The target is dimethyladenosine transferase from Actinomycetota.

Target sequence: MSLLSVSVEKVVHATPEAIFDLLADPRRHSELDGSGTVQGVVDGPERLSEGAVFGMDMKMGGRYQMINTVVEFEENRRIAWQPRPTIGLLKPFVGGRIWRYELEPVVGGTRVRETWDISKERIPPMVWGARFMTRSNMEKSLERLEQVVR

Starting binder sequence: MKSFQELLKELASASDDDDSKLIAAFLKERYEQFKKAFGSPEHKEEIEDFKAWLKGVLEVLIAALKKQ

Structure prediction before any mutation:
Amino acid sequence: MSLLSVSVEKVVHATPEAIFDLLADPRRHSELDGSGTVQGVVDGPERLSEGAVFGMDMKMGGRYQMINTVVEFEENRRIAWQPRPTIGLLKPFVGGRIWRYELEPVVGGTRVRETWDISKERIPPMVWGARFMTRSNMEKSLERLEQVVR
Amino acid sequence: MKSFQELLKELASASDDDDSKLIAAFLKERYEQFKKAFGSPEHKEEIEDFKAWLKGVLEVLIAALKKQ
């Protein structure tokens, strides 16, 4: 685990195309979410593309929304988005982290690497303390991805 | 030195704004979930580090509200 990023990997027994289609469908994100906070899409396209913006309902104690922008998009190979808060008090302090998925075909399936990169956060220390729980949730997300894509 | 519970209460009451109450609820729930996930004795250091981090986040946000 580096200071400003966390990565986890799993070989998923499905094609890159099947996995990428799930990741590019924001309505399926709640099925993949290892944290239990993602509730569903508020607004956005049926399928993500570079620069797409999508809103996501969240719950952690109370309900709130995050707005995501797709910042990396390479069909069947790579997709990444940047969440930012809608809560006004948080806007000066948080936002900019990147969630990235990288897909590599391998014998028997696809190696999926999920990365949480906080290097572009407004104030990285404001989110850095979540790194261990985030890693745990990312491992759960990759396990769920295997289950869902079947 | 204020406790985590005292800082949560201070944030929730620092403004009539629903944002401060929502964030306090968020941070309280994050702490409870962290304790549930990492509550065994082998994770004692991680729990203390997480709590110290949450207190730091609370102090930053409380200070920001006092500057409004």
């Amino acid at each position: 685990m580096s200071l400003l990023s966390v990565s986890v990997e799993k070989v998923v027994h499905a094609t890159p195309e099947a996995i990428f289609d799930l990741l590019a469908d924001p309505r399926r994100h709640s099925e993949l979410d290892g944290s239990g906070t993602v509730q569903g899409v508020v607004d956005g396209p049926e399928r993500l593309s570079e620069g797409a913006v999508f809103g996501m309902d969240m719950k952690m104690g109370g309900r709130y929304q995050m707005i995501n922008t797709v910042v990396e998009f390479e069909e069947n190979r790579r997709i990444a988005w940047q969440p930012r808060p809608t809560i006004g008090l948080l806007k000066p302090f948080v936002g900019g982290r990147i969630w990235r998925y990288e897909l590599e075909p391998v014998v028997g399936g696809t190696r999926v690497r999920e990365t949480w990169d906080i290097s572009k956060e407004r104030i990285p220390p404001m989110v850095w303390g979540a790194r261990f729980m985030t890693r745990s949730n990312m491992e759960k997300s990759l396990e769920r991805l295997e289950q869902v894509v079947r | 030195m204020k406790s985590f519970q005292e800082l949560l209460k201070e944030l929730a009451s620092a403004s009539d704004d629903d944002d401060s109450k929502l964030i306090a609820a968020f941070l309280k729930e994050r702490y409870e979930q962290f304790k549930k996930a990492f509550g065994s004795p082998e994770h004692k250091e991680e729990i203390e580090d997480f709590k110290a981090w949450l207190k730091g986040v609370l102090e930053v946000l409380i200070a920001a509200l006092k500057k409004q």

Every structure and outcome here is computed, and none is measured in an experiment.

## Round 1: V60→W

What does V60→W do in the binder's third helix?

Prediction: Modelled affinity falls sharply. Valine rests against target F93 and M126, whereas the variant cannot be placed reliably. Tryptophan is probably too bulky here.

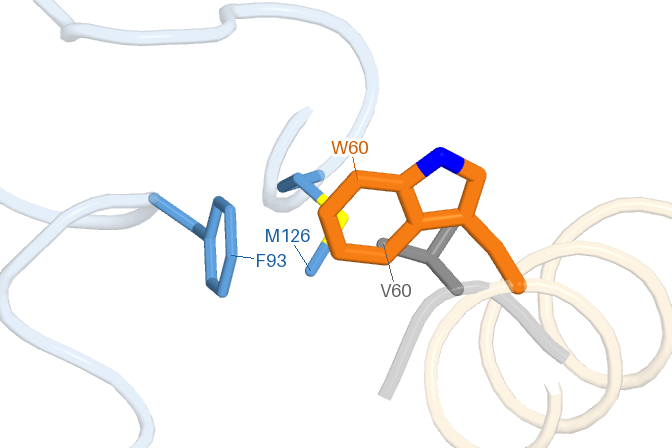
V60→W beside target F93 and M126, with the old side chain gray, the new one orange and target residues blue. These views use one predicted model apiece and draw its polar contacts as dashes; the text counts only contacts that most of the models share.

## Round 2: L22→E

How does L22→E, in the second helix, fare?

Prediction: The model finds binding far less likely. Leucine touches target G62 and I87; with glutamate, no dependable complex emerges. Burying a charge against this nonpolar patch is a likely cost.

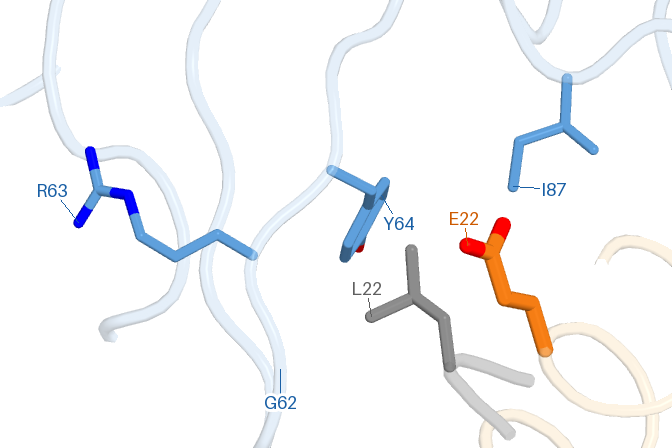
L22→E with target G62, R63, Y64 and I87.

## Round 3: A64→P

What follows from A64→P in the third helix?

Prediction: Computed affinity decreases. Alanine meets target F93, and the variant's placement is uncertain. Proline lacks the backbone NH needed for helical hydrogen bonding, so it may distort the helix.

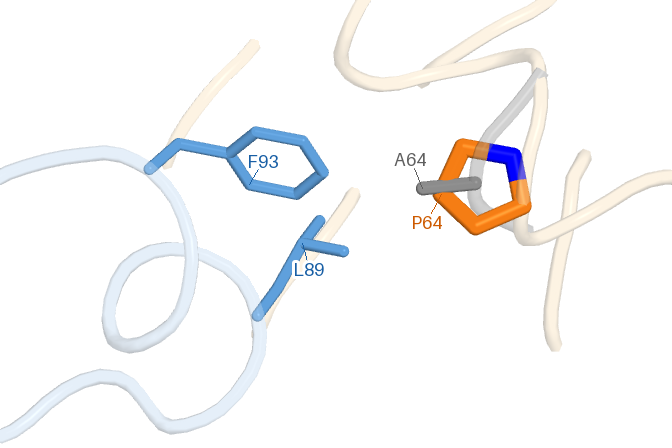
A64→P near target L89 and F93.

## Round 4: W53→I

What is the effect of W53→I in the third helix?

Prediction: Expected affinity drops steeply. Tryptophan hydrogen-bonds to the target's P125 backbone and lies against M126, V127 and G129. Isoleucine has neither the ring NH nor the broad face, which may explain why the variant finds no convincing position.

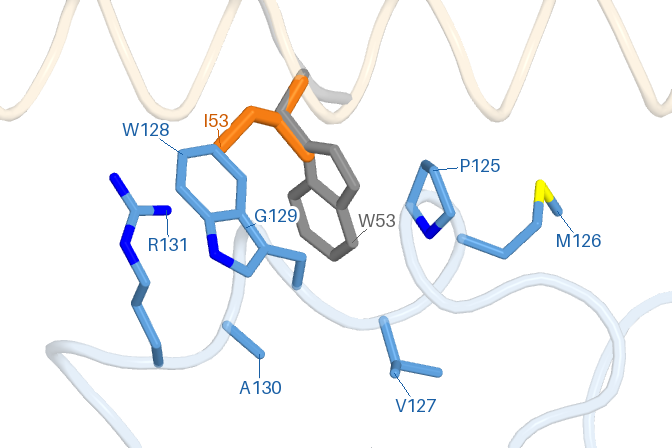
W53→I laid onto the earlier design's pose, beside target P125 through R131.

## Round 5: Q33→E

How does the second-helix substitution Q33→E compare?

Prediction: Binding is less likely by the model, so the starting design remains the reference. Both residues touch target M60 and M133. Elsewhere, binder E29 gains a hydrogen bond to the target's G61 backbone, binder E46 reaches target F132, and binder D49 forms a salt bridge with target R131. These gains do not explain the decline; a charge beside the methionines may outweigh them.

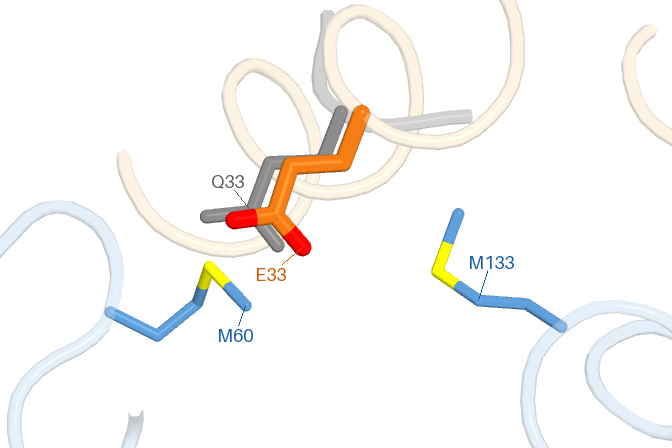
Q33→E with target M60 and M133.

## Round 6: I23→V

What happens with I23→V in the second helix?

Prediction: Modelled affinity increases, and V23 enters the reference. Like isoleucine, valine contacts target I87, L89 and L90, while binder D19 adds a hydrogen bond to the target's L89 backbone. The smaller side chain may let this target loop settle closer.

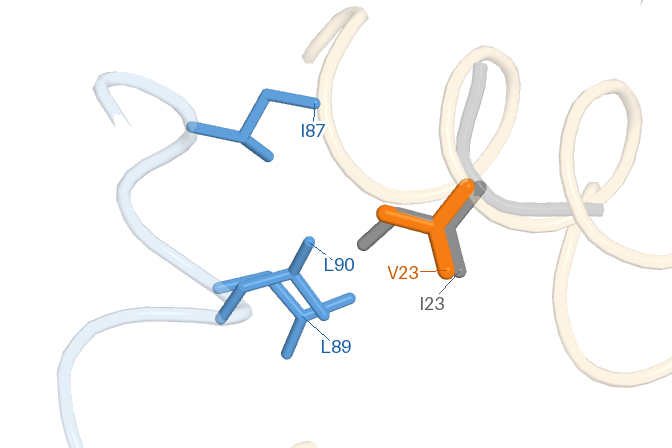
I23→V with target I87, L89 and L90.

## Round 7: A64→Y

What does A64→Y change in the third helix?

Prediction: The model rates binding as more likely, and the substitution is carried forward. Tyrosine keeps alanine's contact with target F93 and extends to target L89. Binder D19 also gains packing against L89, while binder L61 loses target L90. The ring plausibly covers more of this hydrophobic loop without proline's backbone strain.

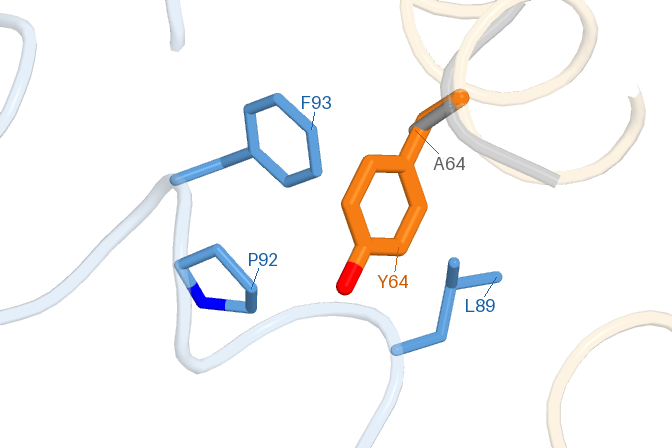
A64→Y with target L89, P92 and F93.

## Round 8: D19→L and F50→Y

How do D19→L in the second helix and F50→Y in the third fare together?

Prediction: Computed affinity decreases greatly. In the reference, D19 touches target I87 and L89 and hydrogen-bonds to the G88 and L89 backbone, while binder F50 lies against target G129. The variant has no trustworthy placement. Leucine's side chain cannot form hydrogen bonds, but this round alone cannot separate the substitutions.

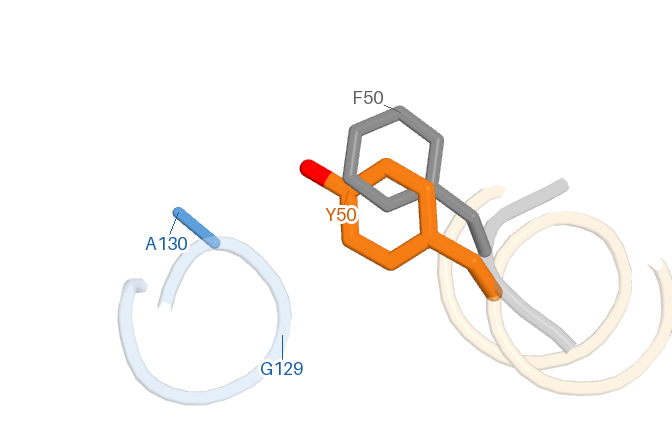
F50→Y laid onto the earlier design's pose, near target G129 and A130.

## Round 9: F50→Y and K67→A

What about F50→Y with K67→A, both in the third helix?

Prediction: Expected affinity is about the same, and the reference stands. Either ring meets target G129, and binder position 67 has no lasting target contact before or after. Tyrosine appears tolerated, which points to D19→L as the likely cause of the previous round's loss.

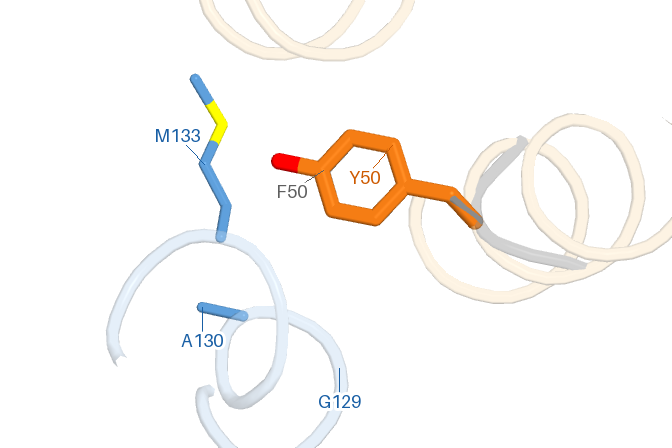
F50→Y with target G129, A130 and M133.

## Round 10: L61→I

What comes of L61→I in the third helix?

Prediction: Binding is about as likely by the model, so leucine stays. Isoleucine retains target L89 and F93 and adds M126, but binder L22 loses target G62. These shifts may offset each other.

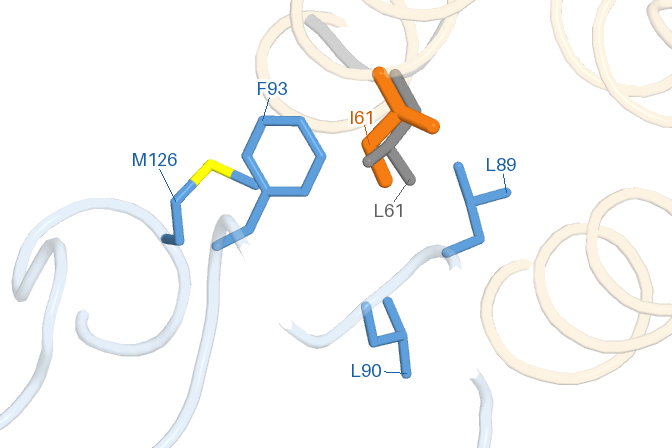
L61→I with target L89, L90, F93 and M126.

## Round 11: F26→M and E46→L

What results from F26→M in the second helix plus E46→L in the third?

Prediction: Modelled affinity rises, and both join the reference. Methionine keeps phenylalanine's contacts with target M60 and Y64 and adds target L90. Leucine settles against target F132, where glutamate had no consistent partner. Wider hydrophobic coverage is a plausible reason, though neither substitution can be credited alone.

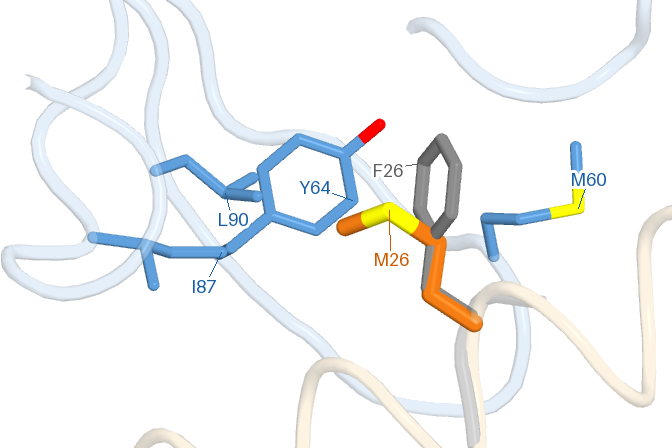
F26→M with target M60, Y64, I87 and L90.

## Round 12: L46→M

How does L46→M compare in the third helix?

Prediction: Computed affinity holds level, and L46 is retained. Both side chains contact target F132, suggesting that either nonpolar residue suits this ring.

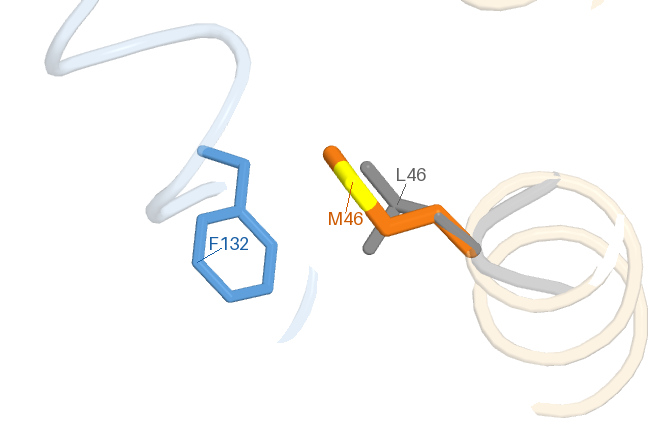
L46→M beside target F132.

## Round 13: Q5→E

What does Q5→E do in the first helix?

Prediction: The modelled likelihood of binding hardly moves, leaving the reference unchanged. Neither residue steadily touches the target, which probably makes the added charge unimportant.

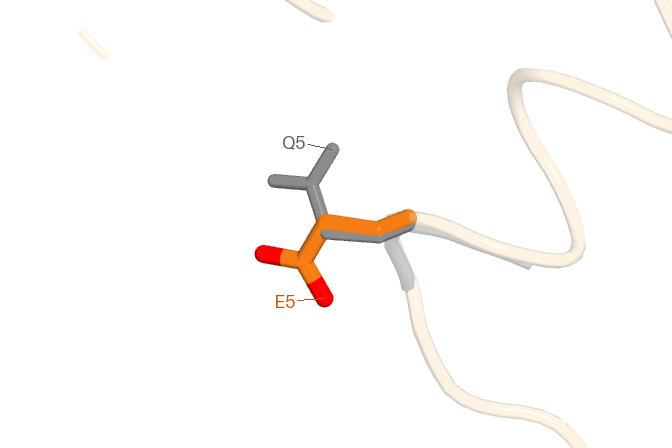
Q5→E, with no target residue close enough to be drawn.

## Round 14: D19→Y and Y64→W

What happens when the binder takes both D19→Y and Y64→W?

Prediction: Binding becomes much less likely by the model. In the reference, D19 touches target I87 and hydrogen-bonds to the G88 and L89 backbone, while binder Y64 covers target L89, P92 and F93. The variant's arrangement is unresolved. Losing aspartate's hydrogen bonds would fit round 8, but tryptophan's bulk may also contribute.

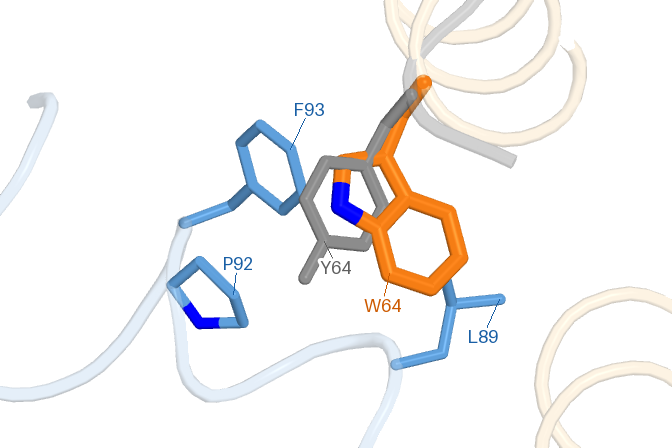
Y64→W laid onto the earlier design's pose, near target L89, P92 and F93.

## Round 15: F38→M and V60→M

How do F38→M in a binder loop and V60→M in the third helix fare?

Prediction: Expected affinity declines. Methionine at 38 loses phenylalanine's contacts with target F132 and M133, while methionine at 60 keeps valine's with target F93 and M126. The lost packing may be responsible, though crowding at 60 is also possible.

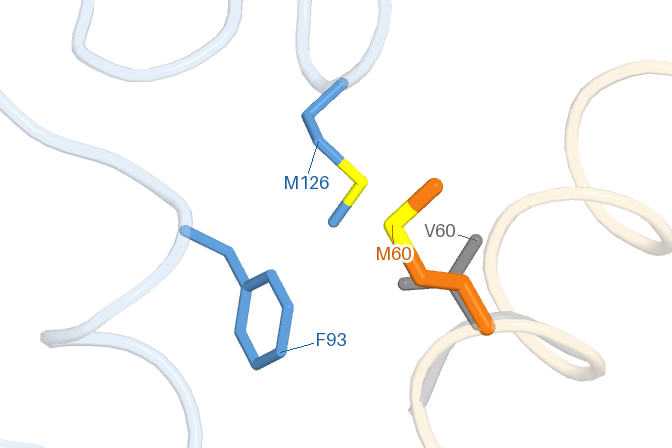
V60→M with target F93 and M126.

## Round 16: L61→F

What is the effect of L61→F in the third helix?

Prediction: Modelled affinity is essentially unchanged, and leucine remains. Phenylalanine keeps target L89 and F93 and adds L90 and M126, yet the extra contact brings no evident benefit.

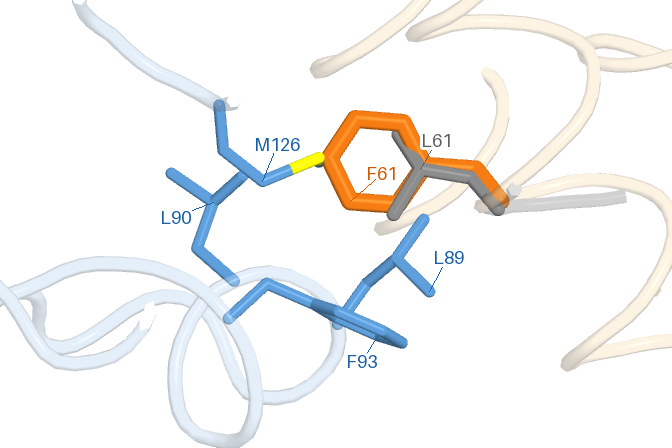
L61→F with target L89, L90, F93 and M126.

## What does this target want from a binder?

The best design is the round 11 reference, carrying I23→V, F26→M, E46→L and A64→Y. Its predicted affinity is far above that of the start, and its interface is modelled with confidence.

Final binder sequence: MKSFQELLKELASASDDDDSKLVAAMLKERYEQFKKAFGSPEHKELIEDFKAWLKGVLEVLIAYLKKQ

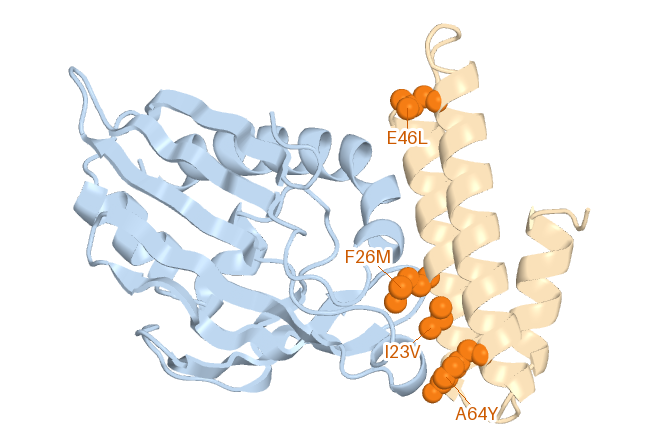
The final complex, with the target pale blue, the binder pale orange and side chains that differ from the start as orange spheres.

The predictions favor a largely hydrophobic face on the binder's second and third helices, anchored by hydrogen bonds to the target backbone: from D19 to target G88 and L89, and from W53 to target P125. Along the target's I87–F93 stretch, they favor leucine at binder position 22, compact valines at 23 and 60, and tyrosine at 64. Binder M26 and L46 are favored as a pair, and F38 appears worth keeping against target F132 and M133.

There is latitude for leucine or methionine at binder position 46, phenylalanine or tyrosine at 50, and leucine, isoleucine or phenylalanine at 61. The predictions disfavor glutamate at 22 or 33, tryptophan at 60, proline at 64, isoleucine at 53 and, judging from paired substitutions, replacing D19.